Researcher: The target is a YugN-like family protein from Brevibacillus: MVIKETGIGSKEVLLADLDHIMSELGFVRWAWDYNHATYDCKFDDKNSTYYLRVQANAVEGKLEDPHTLLQLEEPYMGKQVFPHGLDYDAPIPDAVVQAARRKLQVLSDKLQQLADKTGVH

The starting binder is a nanobody: QLQLVESGGGLVQAGGSMRLSCAASGFTYIDQYGWHRQAPGKQRELVAKIIGGSPTYDDSVKGRFTISRDNTKNTVYLQMNSLKVEDTAVYYCAALGYEGGILGFYWGQGTQVTVSS

Modeller: All structures and effects on binding here are computed, and none has been tested experimentally.

Researcher: Numbering sequentially along each chain, does the binder lose affinity with its Asp31 to Thr mutation?

Modeller: Yes, a large loss is predicted. Asp31, in CDR1, forms a salt bridge with target Arg53 and both hydrogen-bonds to and rests against target Tyr88. With Thr, the binder finds no reliable pose, probably because a neutral side chain cannot replace the charge pairing. The starting design remains our reference.

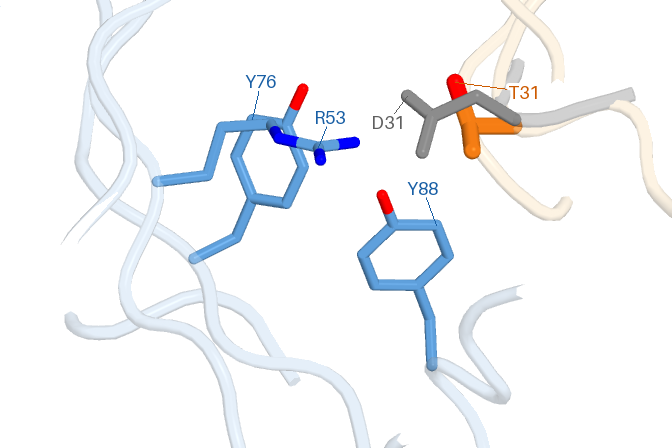
Binder Asp31 to Thr, with the old side chain gray, the new one orange, and target Arg53, Tyr76 and Tyr88 blue. The close-ups each come from a single predicted structure, whose polar contacts are dashed; only those that persist from model to model count as bonds in the text.

Researcher: Does Gly53 to Ser, together with Thr56 to Ile, tend to improve or spoil binding?

Modeller: It tends to improve predicted binding. Both sit in CDR2. Ser53 keeps the glycine's backbone hydrogen bond to target Asp89 and adds one through its hydroxyl. Thr56 has no lasting contact, whereas Ile56 finds a hydrophobic partner in target Val2. Binder Gln32 loses its hydrogen bond to target Gln55. Either mutation could account for the gain, and both enter the reference.

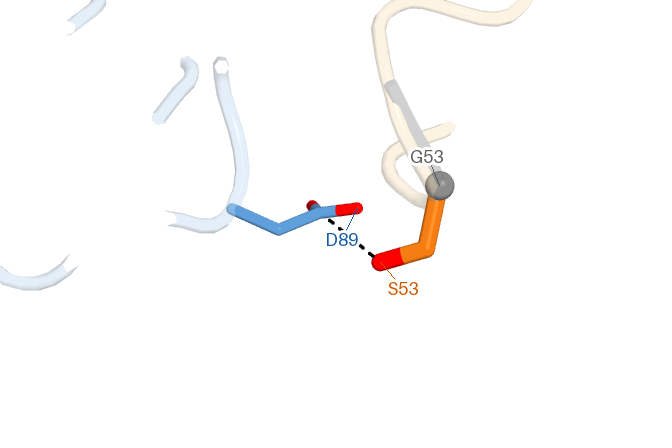
Binder Gly53 to Ser, with target Asp89.

Researcher: Does Asp31 to Trp with Phe105 to Leu leave binding intact?

Modeller: No, it severely impairs modelled binding, and no dependable pose emerges. Trp removes the charge that pairs with target Arg53, while Leu removes the CDR3 ring lying against target Trp32, Asp33 and His36. Given the Thr31 result, losing Asp31 may be enough, but this design cannot separate the two mutations.

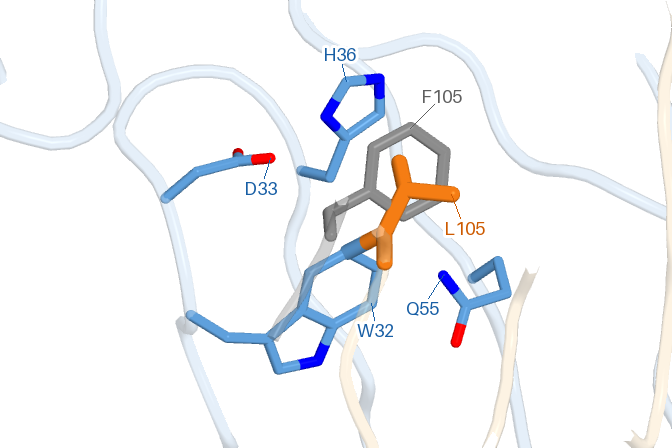
Binder Phe105 to Leu, with target Trp32, Asp33, His36 and Gln55.

Researcher: If we introduce Lys49 to Arg and Gly52 to Trp, should we expect the binder to improve?

Modeller: No, expect a steep decline. In the reference's CDR2, Lys49 makes a salt bridge with target Glu73 and a hydrogen bond to target Gln55, and Gly52 just grazes target Tyr88 and Asp89. The variant cannot be placed with any certainty. Arg keeps the charge, so its broader tip or the bulk of Trp may be the obstacle.

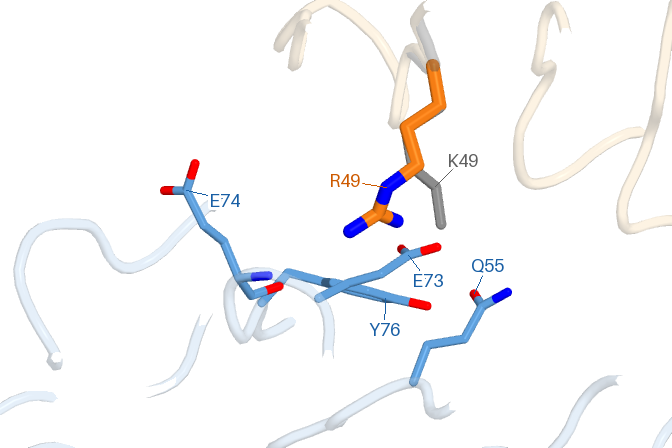
Binder Lys49 to Arg, overlaid on the reference pose, with target Gln55, Glu73, Glu74 and Tyr76.

Researcher: Tell me whether the Tyr29 to Thr variant gains or loses affinity.

Modeller: It gains predicted affinity and becomes the reference. Tyr29, in CDR1, lies against target Gly85 and hydrogen-bonds to the backbone of target Leu86, while Thr only brushes target His84. Those contacts do not explain the gain, though a smaller residue might let neighbouring loops settle better.

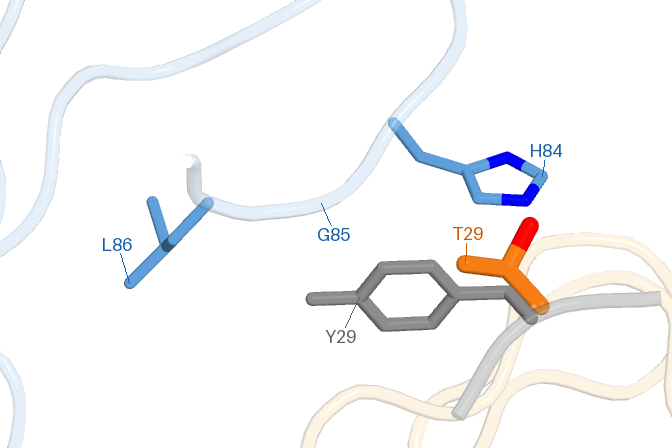
Binder Tyr29 to Thr, with target His84, Gly85 and Leu86.

Researcher: Does the Phe105 to Thr variant lose affinity?

Modeller: Yes, affinity is predicted to fall. In the current reference, this CDR3 ring nestles among target Ala31, Trp32, Asp33, His36, Ala37 and Gln55. Thr scarcely reaches Asp33, and seems too small to cover the patch. Phe105 stays.

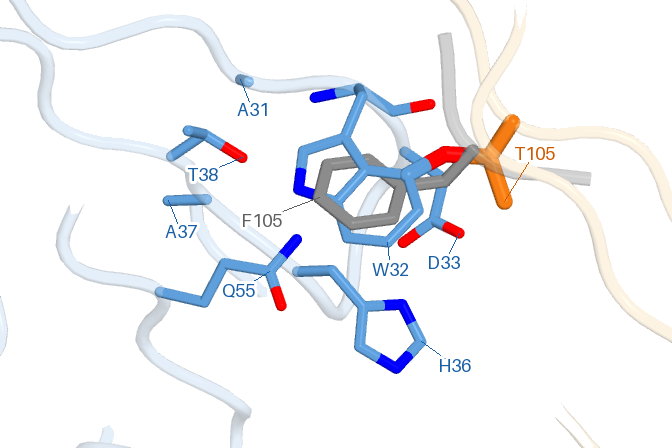
Binder Phe105 to Thr, with target residues including Trp32, Asp33 and His36.

Researcher: Does pairing Gln32 to Glu with Phe105 to Thr tend to improve or spoil binding?

Modeller: It tends to spoil it badly in the predictions. Gln32, in CDR1, hydrogen-bonds to target Tyr76. Glu keeps that bond, leans on the ring and adds bonds to target Gln55 and Tyr88, while Thr105 contacts only target Asp33. Binder Asp31 shifts its hydrogen bond from target Tyr88 to the Leu86 backbone, and binder Trp107 loses contact with target His36.

Since Thr105 alone costs less, Glu32 appears to add harm in this pairing despite its extra bonds, perhaps because enclosing a charged group strips away its water.

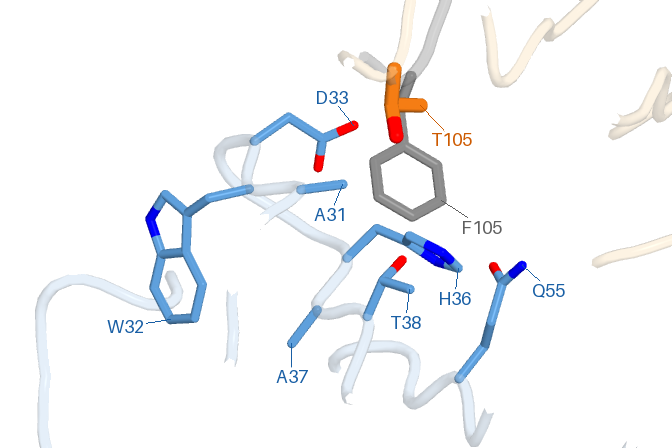
Binder Phe105 to Thr in the paired design, with target residues including Asp33, His36 and Gln55.

Researcher: Does Leu103 to Met leave binding intact?

Modeller: No, it impairs computed binding. Leu103, in CDR3, sits against target Trp30 and Ala31, whereas Met only skims target Trp32 and Arg53. Binder Phe105 also loses touch with target Ala31, Asp33 and Ala37. Branched Leu may brace this part of the loop better than flexible Met, and it is retained.

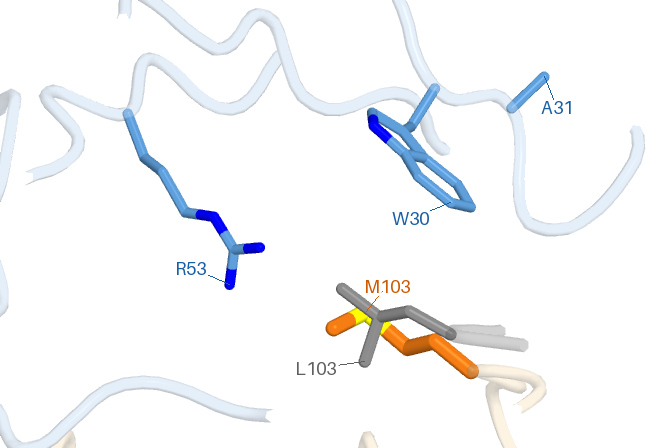
Binder Leu103 to Met, with target Trp30, Ala31 and Arg53.

Researcher: If we introduce Phe105 to Pro, should we expect an improvement?

Modeller: No, expect a large decline, with no well-defined complex. Pro gives up the aromatic surface that meets the patch around target His36. It also restricts the backbone, which may distort CDR3 and explain why it fares worse than Thr.

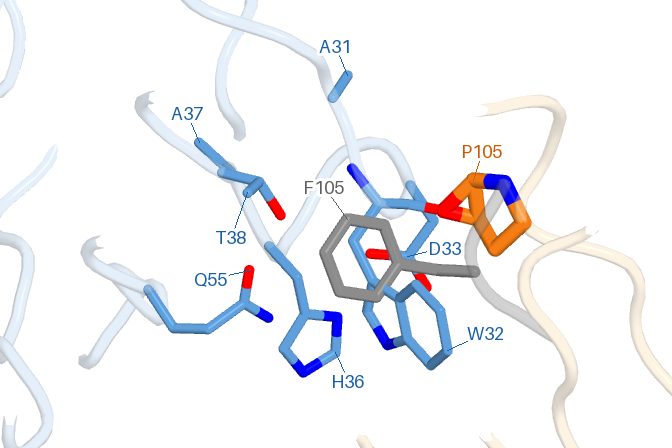
Binder Phe105 to Pro, with target residues including Trp32, Asp33 and His36.

Researcher: Tell me whether Gln32 to Asp gains or loses affinity.

Modeller: It gains affinity in the model and joins the reference. Asp keeps the hydrogen bond to target Tyr76, so the contact changes lie elsewhere. Binder framework residues Gln43 and Leu46 now meet target Val59 and Glu73, respectively. Binder Asp31 trades its hydrogen bond to target Tyr88 for one to the Leu86 backbone, and binder Phe105 lets go of target Ala31 and Asp33. Glu carries the same charge yet seems unhelpful, so Asp's shorter reach may be what lets the binder seat better.

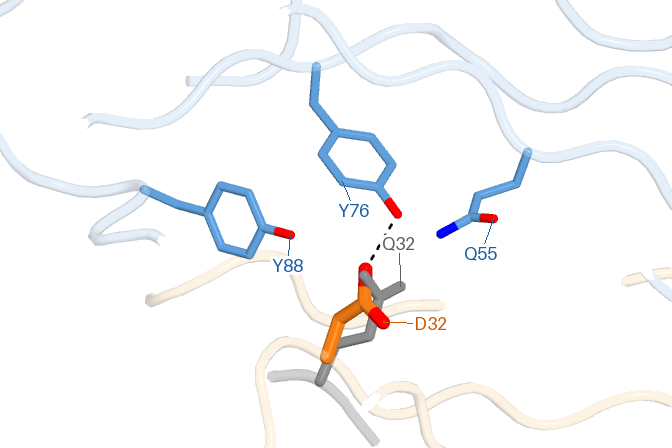
Binder Gln32 to Asp, with target Gln55, Tyr76 and Tyr88.

Researcher: Does the design with Lys49 to Thr and Gly52 to Arg lose affinity?

Modeller: Yes, predicted affinity drops sharply, and the pose is unresolved. Lys49 lies along target Glu73 and Tyr76 and forms a salt bridge with the glutamate, which Thr cannot do. Arg52 adds bulk where glycine lightly touches target Tyr88 and Asp89. Even with that aspartate nearby, it does not rescue the design, and either mutation could be responsible.

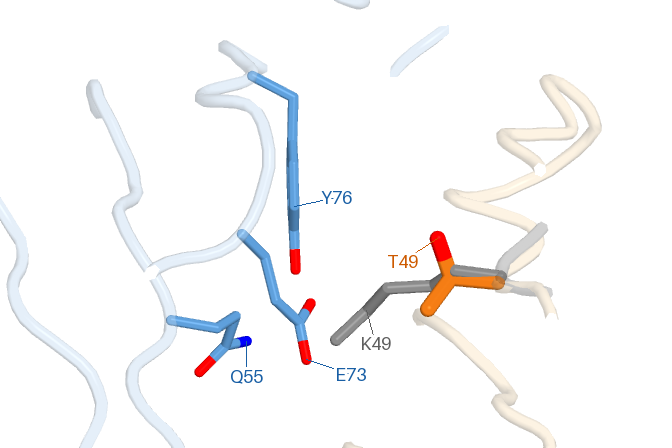
Binder Lys49 to Thr, overlaid on the reference pose, with target Gln55, Glu73 and Tyr76.

Researcher: Does Ile51 to Phe tend to improve or spoil binding?

Modeller: It tends to spoil modelled binding. Ile51, in CDR2, fits against target Val2, Tyr76 and Tyr88. Phe keeps the tyrosines but loses Val2, suggesting that this hydrophobic site suits a branched side chain better than a flat ring. Ile51 stays.

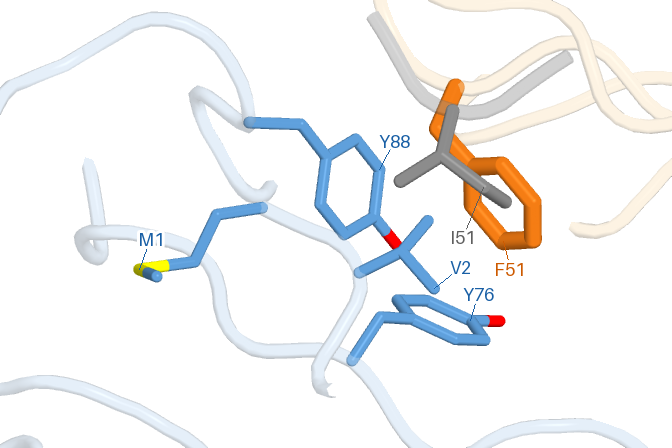
Binder Ile51 to Phe, with target Met1, Val2, Tyr76 and Tyr88.

Researcher: Does Tyr98 to Arg leave binding intact?

Modeller: No, it is predicted to impair binding greatly. Tyr98, in CDR3, covers target His84 and Gly85. Arg still reaches His84 but brings a positive charge close to target Arg53, and binder Asp31 loses its bond to the backbone of target Leu86. Repulsion beside the Asp31 salt bridge is a likely cause.

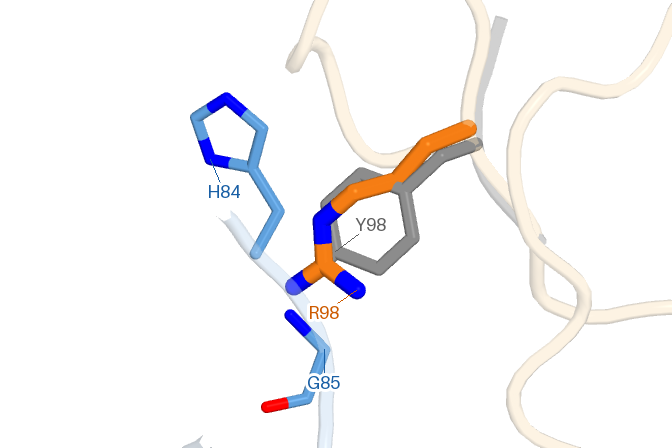
Binder Tyr98 to Arg, with target His84 and Gly85.

Researcher: If we introduce Gly101 to Leu and Phe105 to Thr, should we expect the binder to improve?

Modeller: No, expect a large decline. At CDR3 position 101, Leu makes only glancing contact with target His84, as Gly does. Thr105 keeps Phe's contact with target His36 and adds Asp33, so the contacts offer little explanation. Thr105 is unfavorable alone in an earlier reference, and Leu101 may also cost the loop useful flexibility.

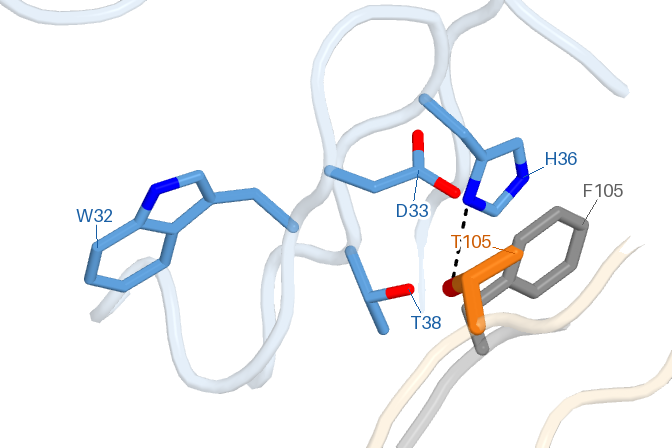
Binder Phe105 to Thr, with target Trp32, Asp33, His36 and Thr38.

Researcher: Tell me whether Phe105 to Tyr gains or loses affinity.

Modeller: Neither; predicted affinity is about the same. Both rings rest on target His36, which suggests that the aromatic surface matters and the hydroxyl adds little. The reference keeps Phe.

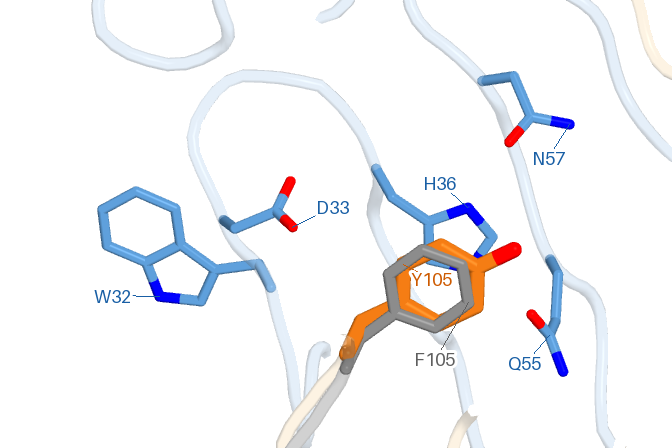
Binder Phe105 to Tyr, with target Trp32, Asp33, His36, Gln55 and Asn57.

Researcher: Does the design with Ile56 to His and Tyr98 to Asn lose affinity?

Modeller: Yes, the computed loss is large, and no convincing pose remains. His puts a polar ring where Ile meets target Val2, and Asn offers much less surface than Tyr to target His84 and Gly85. Both plausibly weaken packing, but their shares are unknown.

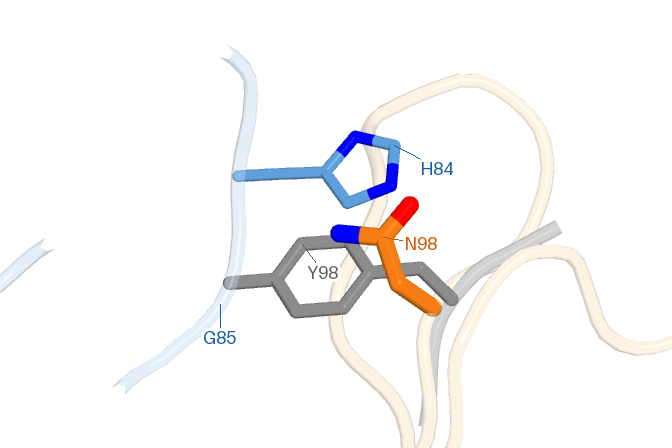
Binder Tyr98 to Asn, overlaid on the reference pose, with target His84 and Gly85.

Researcher: Does Asp32 to Met with Gly104 to Ile tend to improve or spoil binding?

Modeller: It tends to spoil predicted binding severely. Met32 replaces the hydrogen bond to target Tyr76 with a faint touch. In CDR3, Gly104 has no stable contact, and Ile hardly reaches target Ala31. Binder Asp31, Leu46 and Ile51 also lose their respective interactions with target Leu86, Glu73 and Val2, suggesting a wider shift that either mutation could cause.

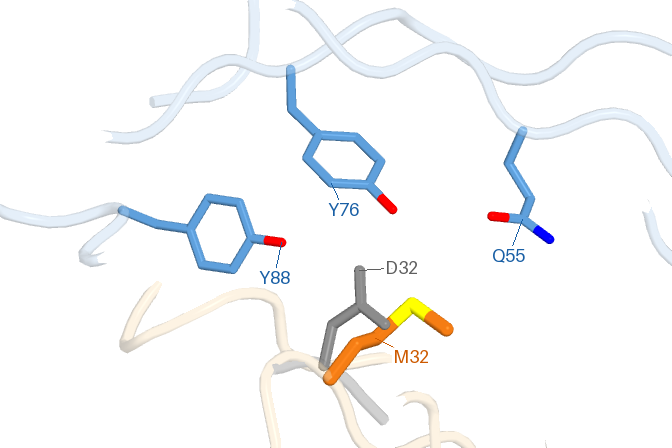
Binder Asp32 to Met, with target Gln55, Tyr76 and Tyr88.

Researcher: Which design is best overall?

Modeller: The one carrying Tyr29 to Thr, Gln32 to Asp, Gly53 to Ser and Thr56 to Ile. It is predicted to bind far better than the start, with a well-defined interface.

Its sequence is: QLQLVESGGGLVQAGGSMRLSCAASGFTTIDDYGWHRQAPGKQRELVAKIIGSSPIYDDSVKGRFTISRDNTKNTVYLQMNSLKVEDTAVYYCAALGYEGGILGFYWGQGTQVTVSS

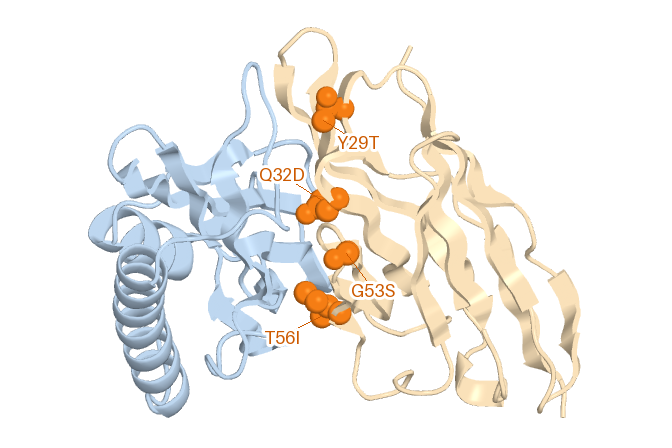
The final complex, with the target pale blue, the binder pale orange and the side chains that differ from the start as orange spheres.

Researcher: What does this target want from a binder?

Modeller: The predictions favor complementary charges, with binder Asp31 facing target Arg53 and probably Lys49 facing target Glu73. Around these, they favor a short hydrogen-bonding Asp32 at target Tyr76, branched Ile51 against target Val2, Tyr76 and Tyr88, and a small Thr29. In CDR3, they favor Tyr98 over target His84 and Gly85, Leu at 103, and Phe or Tyr at 105 against target His36. Ser53 and Ile56, which meet target Asp89 and Val2, are supported as a pair.

They argue against removing the salt bridges, placing positive charge near target Arg53 or giving up the ring at 105. Bulky replacements for binder glycines 52, 101 and 104 also look risky, although each appears only alongside another mutation.